# Antibody swaps around Phe120 of a copper-binding protein

Phe120 is an aromatic loop residue of the target, a copper-binding protein from Alphaproteobacteria. It sits just before a short helix, His121 to Leu124, in a site that also includes Phe40 on another loop and the positively charged Arg115 and Lys127 on strands. All structures and changes in binding here come from computation, not measurement.

Target sequence: MTRSESLMLASLALTFPAATLAGQPDWSHPMPVHVDLSSFKFAPATIRLKAGQPVLLHLVNASSGGHDFTAKDFFAAASVRSSDAAKISKGSIEVAGHQSAEVALVPKAGRYSLRCSHAFHSTLGMKGTILVQ

Starting antibody Fv: VH: EVQLVQSGAEVKKPGESLKISCKGSGYTNVNYLIGWVRQMPGKGLEWMGIIIMENGVARYSPSFQGQVTISADKSITTAYLQWSSLKASDTAMYYCARSDWNTRSGDDHWGQGTLVTVSS VL: DIVMTQTPLSSPVTLGQPASISCRSSQSLVESDGVNFLYWLQQRPGQPPRLLIYEASKRYSGVPDRFSGSGAGTDFTLKISRVEAEDVGVYYCMQTFQLPVTFGGGTKVEIK

Predicted starting complex, target first:
Amino acid sequence: MTRSESLMLASLALTFPAATLAGQPDWSHPMPVHVDLSSFKFAPATIRLKAGQPVLLHLVNASSGGHDFTAKDFFAAASVRSSDAAKISKGSIEVAGHQSAEVALVPKAGRYSLRCSHAFHSTLGMKGTILVQ
Amino acid sequence: EVQLVQSGAEVKKPGESLKISCKGSGYTNVNYLIGWVRQMPGKGLEWMGIIIMENGVARYSPSFQGQVTISADKSITTAYLQWSSLKASDTAMYYCARSDWNTRSGDDHWGQGTLVTVSS
Amino acid sequence: DIVMTQTPLSSPVTLGQPASISCRSSQSLVESDGVNFLYWLQQRPGQPPRLLIYEASKRYSGVPDRFSGSGAGTDFTLKISRVEAEDVGVYYCMQTFQLPVTFGGGTKVEIK
Repeated sequence: MTRSESLMLASLALTFPAATLAGQPDWSHPMPVHVDLSSFKFAPATIRLKAGQPVLLHLVNASSGGHDFTAKDFFAAASVRSSDAAKISKGSIEVAGHQSAEVALVPKAGRYSLRCSHAFHSTLGMKGTILVQ
Repeated sequence: EVQLVQSGAEVKKPGESLKISCKGSGYTNVNYLIGWVRQMPGKGLEWMGIIIMENGVARYSPSFQGQVTISADKSITTAYLQWSSLKASDTAMYYCARSDWNTRSGDDHWGQGTLVTVSS
Repeated sequence: DIVMTQTPLSSPVTLGQPASISCRSSQSLVESDGVNFLYWLQQRPGQPPRLLIYEASKRYSGVPDRFSGSGAGTDFTLKISRVEAEDVGVYYCMQTFQLPVTFGGGTKVEIK
């Protein structure tokens, strides 16, 4: 049996580049993305991501009190690594004082709001934008 | 249980200084905000300012900028409101409030109030 | 500064009847994520204020379900479905969309 006969079976079922197996992100080398949640701000305040590229979102709170990373539409649109899904609650990741959190995800194209949902934190300037292009 | 306990009522004369306090208890997190609210006799609520307890940075309403000082001592979980020279028009009830709520829950705590009377 | 205009100034109500309080802001209180930074406070006679409603429509913990908030943008309403004797007091709307924080002028609810 030749190689072409093997491809003939696959081509009828197929055909399809393995890339059409959408929803199977490659979690082996996500792009690291660092965000600081200290001093009542996000740094960077504009987070720029590439659509379809797996990222490892690394959130660091060096301050002594709690902050969160609230981006409801961003997380709802993204494909989040299943082992990290429980870290997101109601579109938000809480990061306690002197702690960090990591979430791997594949972002979807769009422009998304980001803020800290702790009372007055966004009013004091703790907000930003996630731009996925 | 979170509590805010304010210092007692004050009777002062115009030109005197005053520092009133708001002591918090029942929490271990120091990243919180204390707001100050004035209520003149028979009048509504006026926001005076807010302080970040962790770093002592205060933000003031324009109406109170330069008229009062808001400060904190986080080692004893206490916020302060201070006048260098009181006026009769400073006669009011002063409340402190902790405002630390998020999308998962609200957290609303108010002090009992400090009545300040300034008269000749 | 965002001006908060509250009506009516006084709301005398027969016990068990509804009350409705309006608050209008001089600019939109909606954040880019759709959240309205509008709050309702109650101040009973001789007491500090307490939170009733946050984010325009969410009832704070322990607040009876006869209190409800509605509205968005610049127009907001607090309703008490059946006024009880303990609801006597002054009600304030408050915005935290931008500093300075500002309050409405207050609405006195009393039993007639």

H: and L: mark the antibody's heavy and light chains, and residues without a prefix belong to the target. Numbering runs sequentially along each chain.

## H:I52R + L:E55D

H:Ile52 in CDR-H2 rests against Phe40 and Leu124, while L:Glu55 in CDR-L2 grazes Arg115. What happens with arginine and aspartate in their places?

Result: This design is a far poorer predicted binder than the start. H:Arg52 keeps Phe40 but loses Leu124, and L:Asp55 has no lasting contact. A charge probably suits this hydrophobic patch badly, though the shortened acid may also contribute.

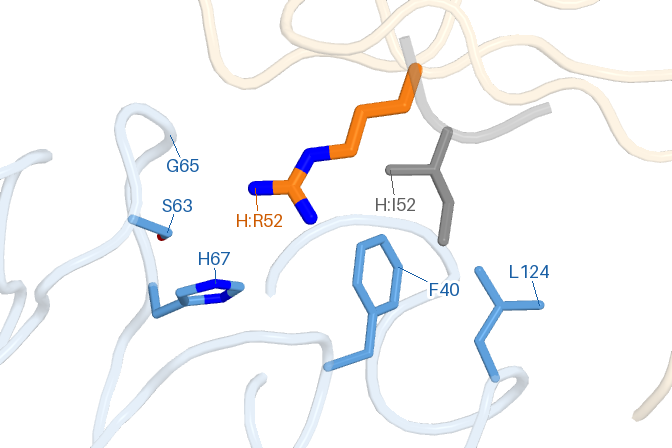
H:I52R is shown with the old side chain in gray, the new one in orange, and target residues including Phe40 and Leu124 in blue. Only one of the repeated predictions is pictured each time, with dashes for its possible hydrogen bonds; only those that persist from model to model count as bonds in the text.

## H:I52V + L:F37Y

Valine trims H:Ile52 where it meets Phe40 and Leu124. Tyrosine adds a hydroxyl to L:Phe37, which lies against Arg115 from CDR-L1. How do these conservative swaps fare?

Result: They make a far poorer predicted binder than the start. H:Val52 loses Leu124, and L:Tyr37 trades Arg115 for a hydrogen bond to Ser122. Both replacements for H:Ile52 give up Leu124, suggesting that spanning the two hydrophobic residues matters, although neither is tested alone.

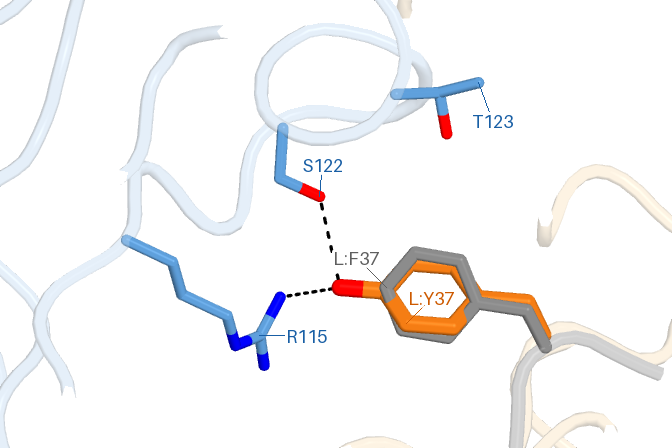
L:F37Y is shown with Arg115, Ser122 and Thr123.

## H:L33F + H:D100K + L:E31Y

H:Leu33 in CDR-H1 touches Phe40, Phe120 and Leu124. H:Asp100 in CDR-H3 hydrogen-bonds to His118, and L:Glu31 in CDR-L1 forms a salt bridge with Lys127. What do two rings and a charge reversal do?

Result: A better predicted binder emerges and replaces the start as the best design so far. H:Phe33 keeps leucine's partners and adds His121, while H:Lys100 has no stable contact. L:Tyr31 lies against Ser113, Arg115 and Lys127 and hydrogen-bonds to the Leu114 backbone. Fuller packing may outweigh the lost polar pairings, but the swaps share the credit.

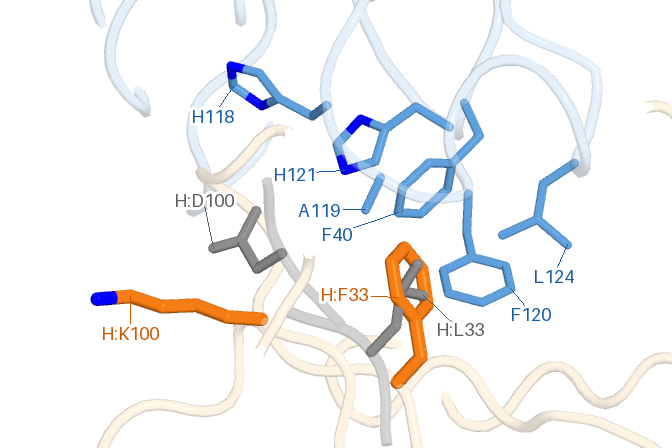
H:L33F + H:D100K appear with Phe40, His118, Phe120, His121 and Leu124.

## L:T96R + L:L99V

In CDR-L3, L:Thr96 touches Phe120 and hydrogen-bonds through its backbone to Thr123, which L:Leu99 also contacts. How do arginine and valine compare?

Result: The design is a poorer predicted binder than the best so far. Both new residues keep the same partners, so their contacts do not explain the decline.

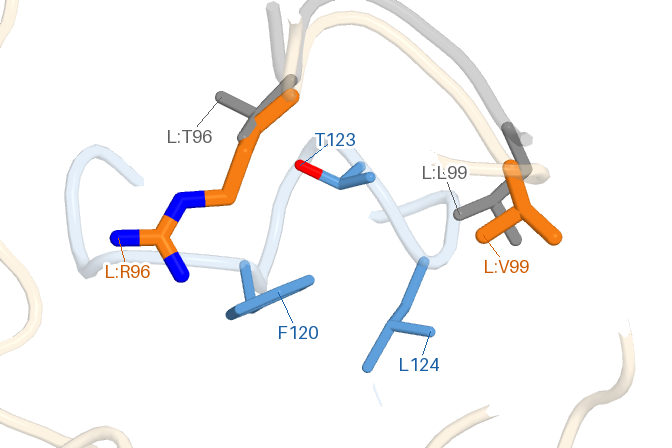
L:T96R + L:L99V are drawn beside Phe120, Thr123 and Leu124.

## L:Y31E + L:F37L

L:Tyr31, which contacts Ser113, Leu114, Arg115 and Lys127, returns to glutamate. L:Phe37, against Arg115, becomes leucine. What follows from removing both rings?

Result: This is a better predicted binder, and both swaps carry forward. L:Glu31 regains the Lys127 salt bridge and touches Arg115, L:Leu37 only brushes Arg115 and Ser122, and L:Asp33 gains Thr70. An acid plausibly suits these basic strands, and leucine may give the loop room to settle.

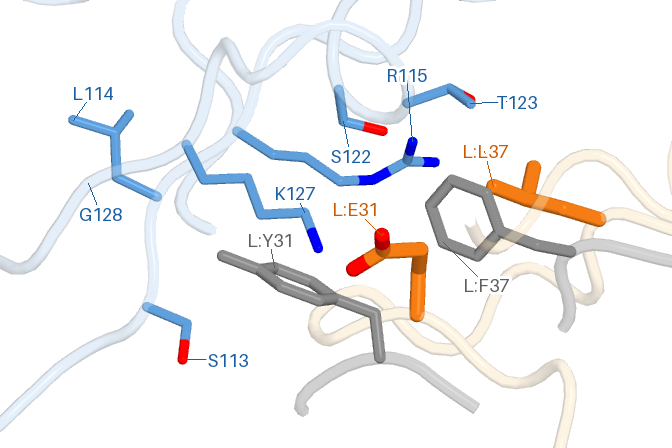
L:Y31E + L:F37L are shown with Ser113, Arg115, Ser122 and Lys127.

## H:N102D + L:T96A

H:Asn102 in CDR-H3 hydrogen-bonds to the Gly66 backbone, and L:Thr96 meets Phe120 and Thr123. What if the first becomes acidic and the second smaller?

Result: Predicted binding is about the same, and neither swap is kept. Both positions retain their contacts. The bond to Thr123 uses the antibody's backbone, which probably explains why alanine can serve.

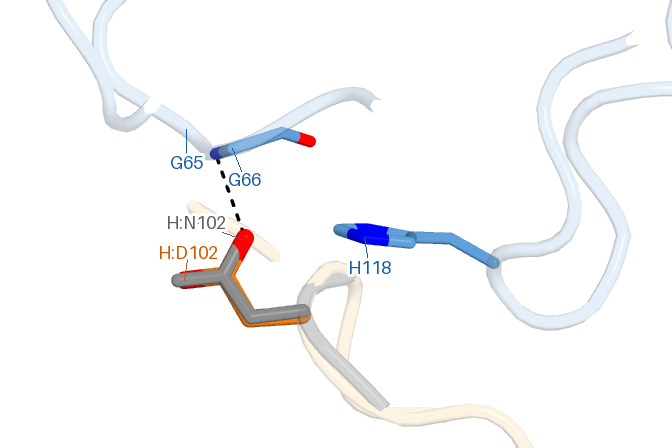
H:N102D appears with Gly65, Gly66 and His118.

## H:F33V + H:I50F

H:Phe33 touches Phe40, Phe120, His121 and Leu124, while H:Ile50 in CDR-H2 touches Phe120. What is the effect of moving the ring from one position to the other?

Result: The move gives a far poorer predicted binder than the best design so far. H:Val33 merely grazes Leu124, and H:Phe50 meets Leu124 instead of Phe120. H:Ile52 also loses Leu124. Hydrophobic bulk apparently has to sit where it complements the target's rings.

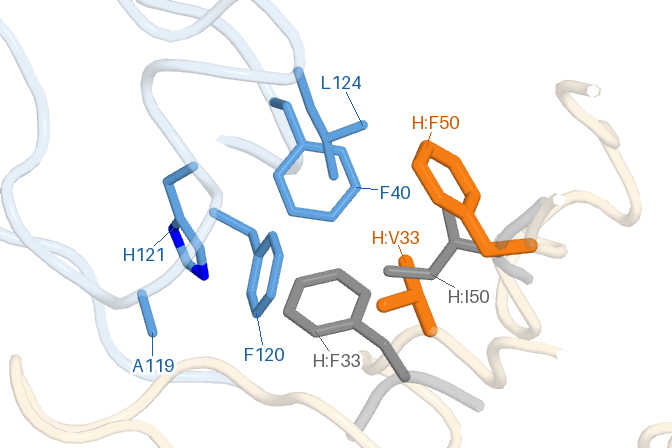
H:F33V + H:I50F are drawn among Phe40, Phe120, His121 and Leu124.

## H:W101S + L:E31Y

H:Trp101 in CDR-H3 lies against Phe40, Ser63, Gly65, His67 and His121, with hydrogen bonds to Gly66, His118 and His121. L:Glu31 engages Arg115 and Lys127. How do serine and tyrosine perform there?

Result: Against the best design so far, this is a poorer predicted binder. H:Ser101 keeps only the bonds from its backbone to His118 and His121. L:Tyr31 touches Arg115 and bonds to the Leu114 backbone but loses Lys127. The missing indole is the likelier cause, since L:Tyr31 also occurs in an earlier improved design.

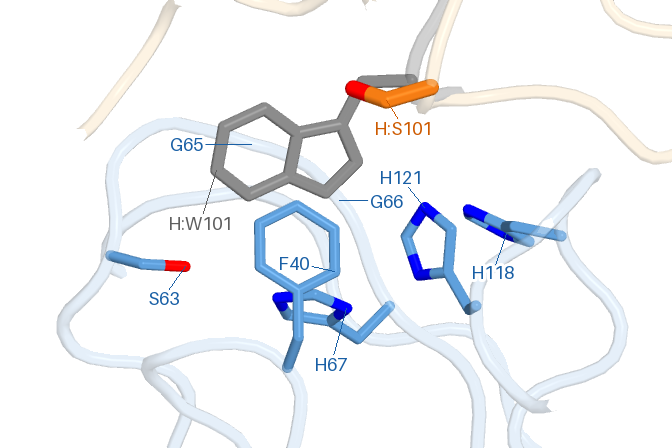
H:W101S is shown with Phe40, Gly65, His67, His118 and His121.

## H:K100D + H:D107F

In CDR-H3, H:Lys100 has no regular partner and H:Asp107 only skims Phe120. What comes of restoring aspartate at the first and placing phenylalanine at the second?

Result: The pair yields a better predicted binder, now the best design so far. H:Phe107 settles against Phe120, while H:Asp100 makes no lasting contact. Packing between the rings is the likely gain, although the swaps are not tested separately.

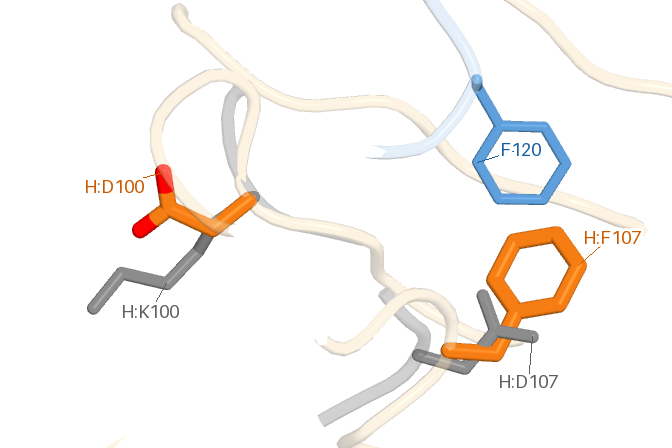
H:K100D + H:D107F appear with Phe120.

## H:S99Y + L:E31R + L:D33W

H:Ser99 in CDR-H3 touches Phe120. L:Glu31 contacts Arg115 and Ser122 and pairs with Lys127, while L:Asp33 contacts Thr70 and Lys72 and pairs with Arg115. How does the site respond to three larger side chains?

Result: This design is a far poorer predicted binder, and the antibody shifts on the target. H:Tyr99 meets Ala119 and Phe120, L:Trp33 moves to Lys90 and Ser92, and L:Arg31 sits near the like-charged Arg115. Lost salt bridges, repulsion and crowding could all contribute.

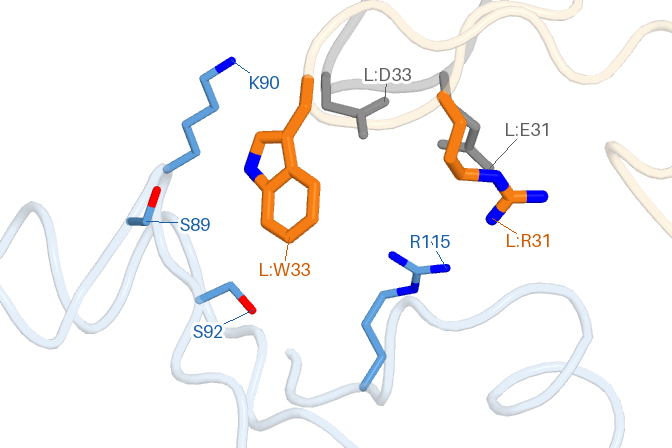
L:E31R + L:D33W are shown with Lys90, Ser92 and Arg115, the old binder overlaid on the new pose.

## H:S99R + H:S105V

H:Ser99 sits against Phe120, and H:Ser105, also in CDR-H3, brushes Ala119. What do arginine and valine bring?

Result: They produce a far poorer predicted binder than the best design so far. H:Arg99 still touches Phe120, but H:Val105 has no stable partner, H:Phe33 loses His121, and H:Asn31 stops resting on Ser64 and Gly65. A long, charged side chain beside Phe120 may displace CDR-H1.

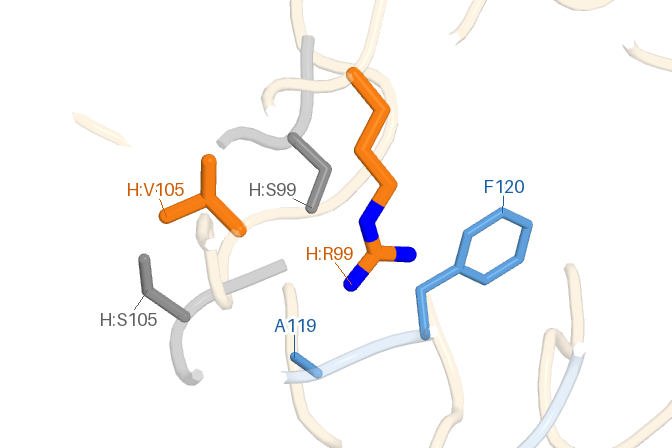
H:S99R + H:S105V are drawn with Ala119 and Phe120.

## H:R59L + L:L37H

H:Arg59 in CDR-H2 grazes Leu124, and L:Leu37 lightly touches Arg115, Ser122 and Thr123. How does changing these marginal contacts play out?

Result: The outcome is a poorer predicted binder, which is set aside. H:Leu59 still grazes Leu124, and L:His37 brushes Arg115 and Ser122. Such small contact changes offer no clear explanation.

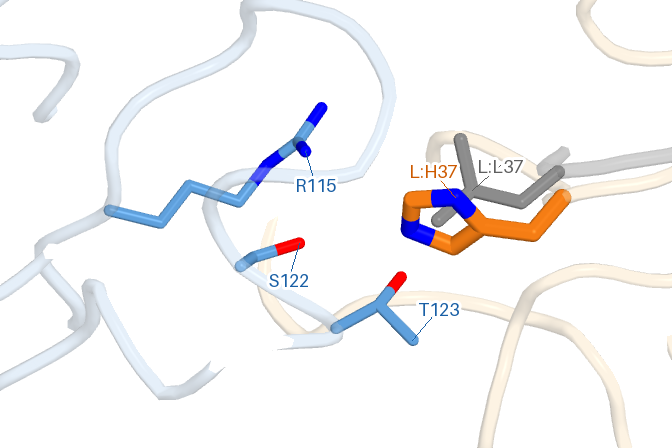
L:L37H appears beside Arg115, Ser122 and Thr123.

## H:S99N + L:D33L + L:L37V

H:Ser99 touches Phe120, L:Asp33 engages Thr70, Lys72 and Arg115, and L:Leu37 skims Arg115 and the short helix. What happens with asparagine, leucine and valine, respectively?

Result: Compared with the best design so far, this is a far poorer predicted binder. H:Asn99 exchanges Phe120 for a hydrogen bond to the Ala119 backbone, and L:Val37 makes no lasting contact. L:Leu33 touches Thr70, Ser113 and Arg115 but cannot form a salt bridge, and L:Glu31 loses its own to Lys127. Both the lost charge pairing and the change beside Phe120 are plausible causes.

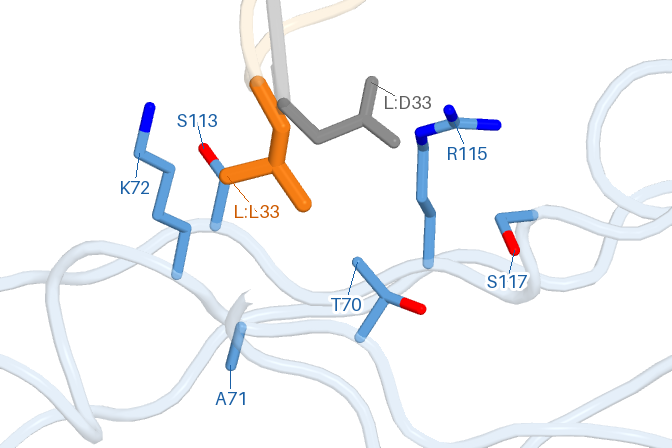
L:D33L is shown with Thr70, Lys72, Ser113 and Arg115.

## H:N31D + H:R59K + L:T96N

H:Asn31 in CDR-H1 hydrogen-bonds to Ser64 and touches Gly65. H:Arg59 grazes Leu124, and L:Thr96 meets Phe120 and Thr123. What do three polar substitutions do?

Result: The design is a comparable predicted binder, so the best so far stands. H:Asp31 keeps only Gly65, H:Lys59 rests on Leu124, and L:Asn96 preserves threonine's contacts. The swaps may each be tolerated, or small effects may cancel.

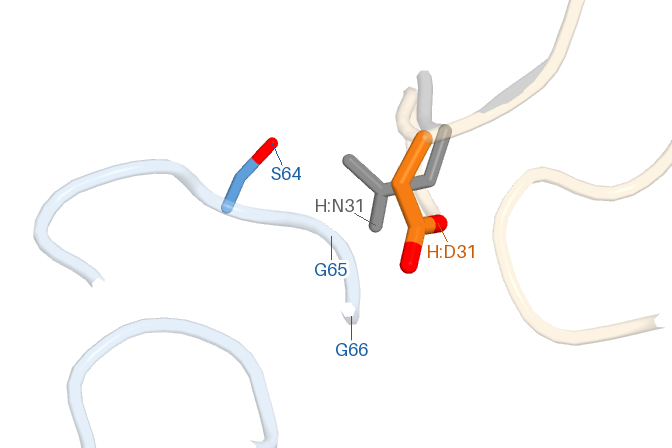
H:N31D is drawn beside Ser64, Gly65 and Gly66.

## L:E31Y + L:Q98E

L:Glu31 touches Arg115, hydrogen-bonds to Ser122 and pairs with Lys127. L:Gln98 in CDR-L3 brushes Thr123. What if one loses its charge as the other gains one?

Result: Predicted binding hardly changes, and the swaps are not carried forward. L:Tyr31 lies against Arg115 and Ser122, and L:Glu98 still brushes Thr123. The Lys127 salt bridge seems dispensable here, perhaps because the ring's packing compensates.

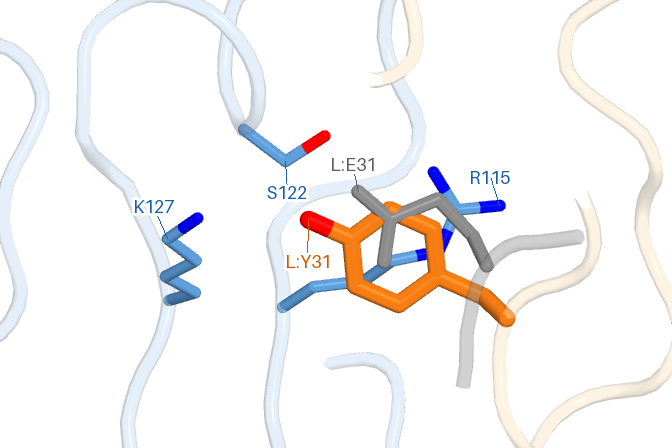
L:E31Y appears with Arg115, Ser122 and Lys127.

## H:F33Y + H:E54Y + L:V101Y

H:Phe33 contacts Phe40, Phe120, His121 and Leu124. H:Glu54 in CDR-H2 hydrogen-bonds to Ser64, and L:Val101 in CDR-L3 grazes Phe120. How does tyrosine fare at all three?

Result: It makes a poorer predicted binder than the best design so far. H:Tyr33 adds a hydrogen bond to His121, and L:Tyr101 meets Phe120 and bonds to Thr123. However, H:Tyr54 only skims Ser63 and Ser64, and L:Asp33 loses Lys72 and its close fit against Arg115. These losses may outweigh the new bonds.

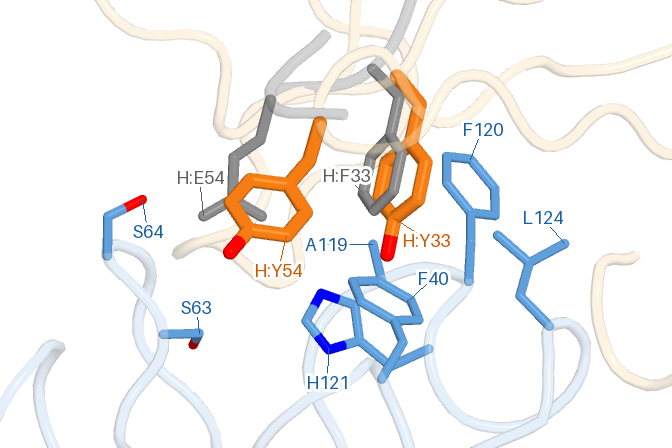
H:F33Y + H:E54Y are shown with Phe40, Ser64, Phe120, His121 and Leu124.

## H:L33F + H:D107F + L:F37L

The best design overall differs from the start by these three swaps. It is a far better predicted binder than the start, with a confidently modelled interface.

Final sequence: VH: EVQLVQSGAEVKKPGESLKISCKGSGYTNVNYFIGWVRQMPGKGLEWMGIIIMENGVARYSPSFQGQVTISADKSITTAYLQWSSLKASDTAMYYCARSDWNTRSGFDHWGQGTLVTVSS VL: DIVMTQTPLSSPVTLGQPASISCRSSQSLVESDGVNLLYWLQQRPGQPPRLLIYEASKRYSGVPDRFSGSGAGTDFTLKISRVEAEDVGVYYCMQTFQLPVTFGGGTKVEIK

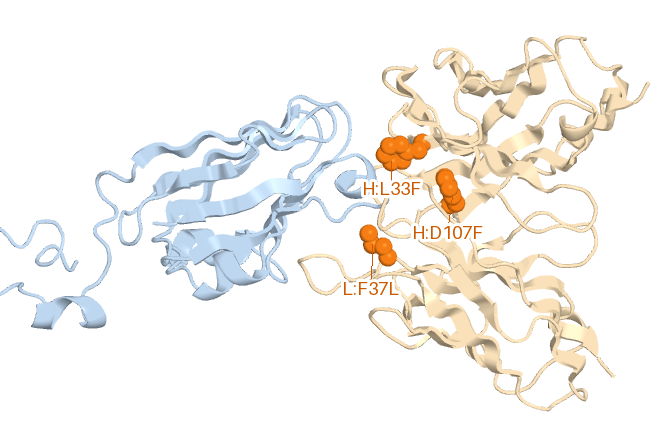
The whole final complex shows the target in pale blue, the binder in pale orange, and side chains that differ from the start as orange spheres.

## What this target wants from a binder

The predictions favor a close hydrophobic fit around Phe120, Phe40 and Leu124. H:Phe33 spans all three, H:Ile50 and H:Phe107 meet Phe120, and H:Ile52 bridges Phe40 and Leu124. The broad ring of H:Trp101 extends the interface toward Gly65 and His67, while H:Ser99 appears best left small.

At the basic strands, the models favor the acid L:Asp33 facing Arg115, with L:Leu37 nearby. L:Glu31 pairs with Lys127, though tyrosine can be tolerated there. L:Thr96 bonds through its backbone, and alanine or asparagine appears acceptable.

Poorer predicted binders suggest what to avoid: enlarging H:Ser99, shrinking H:Phe33 or H:Trp101, shortening or charging H:Ile52, removing the acid of L:Asp33, and placing positive charge near Arg115. Because every design combines swaps, each of these preferences remains an inference.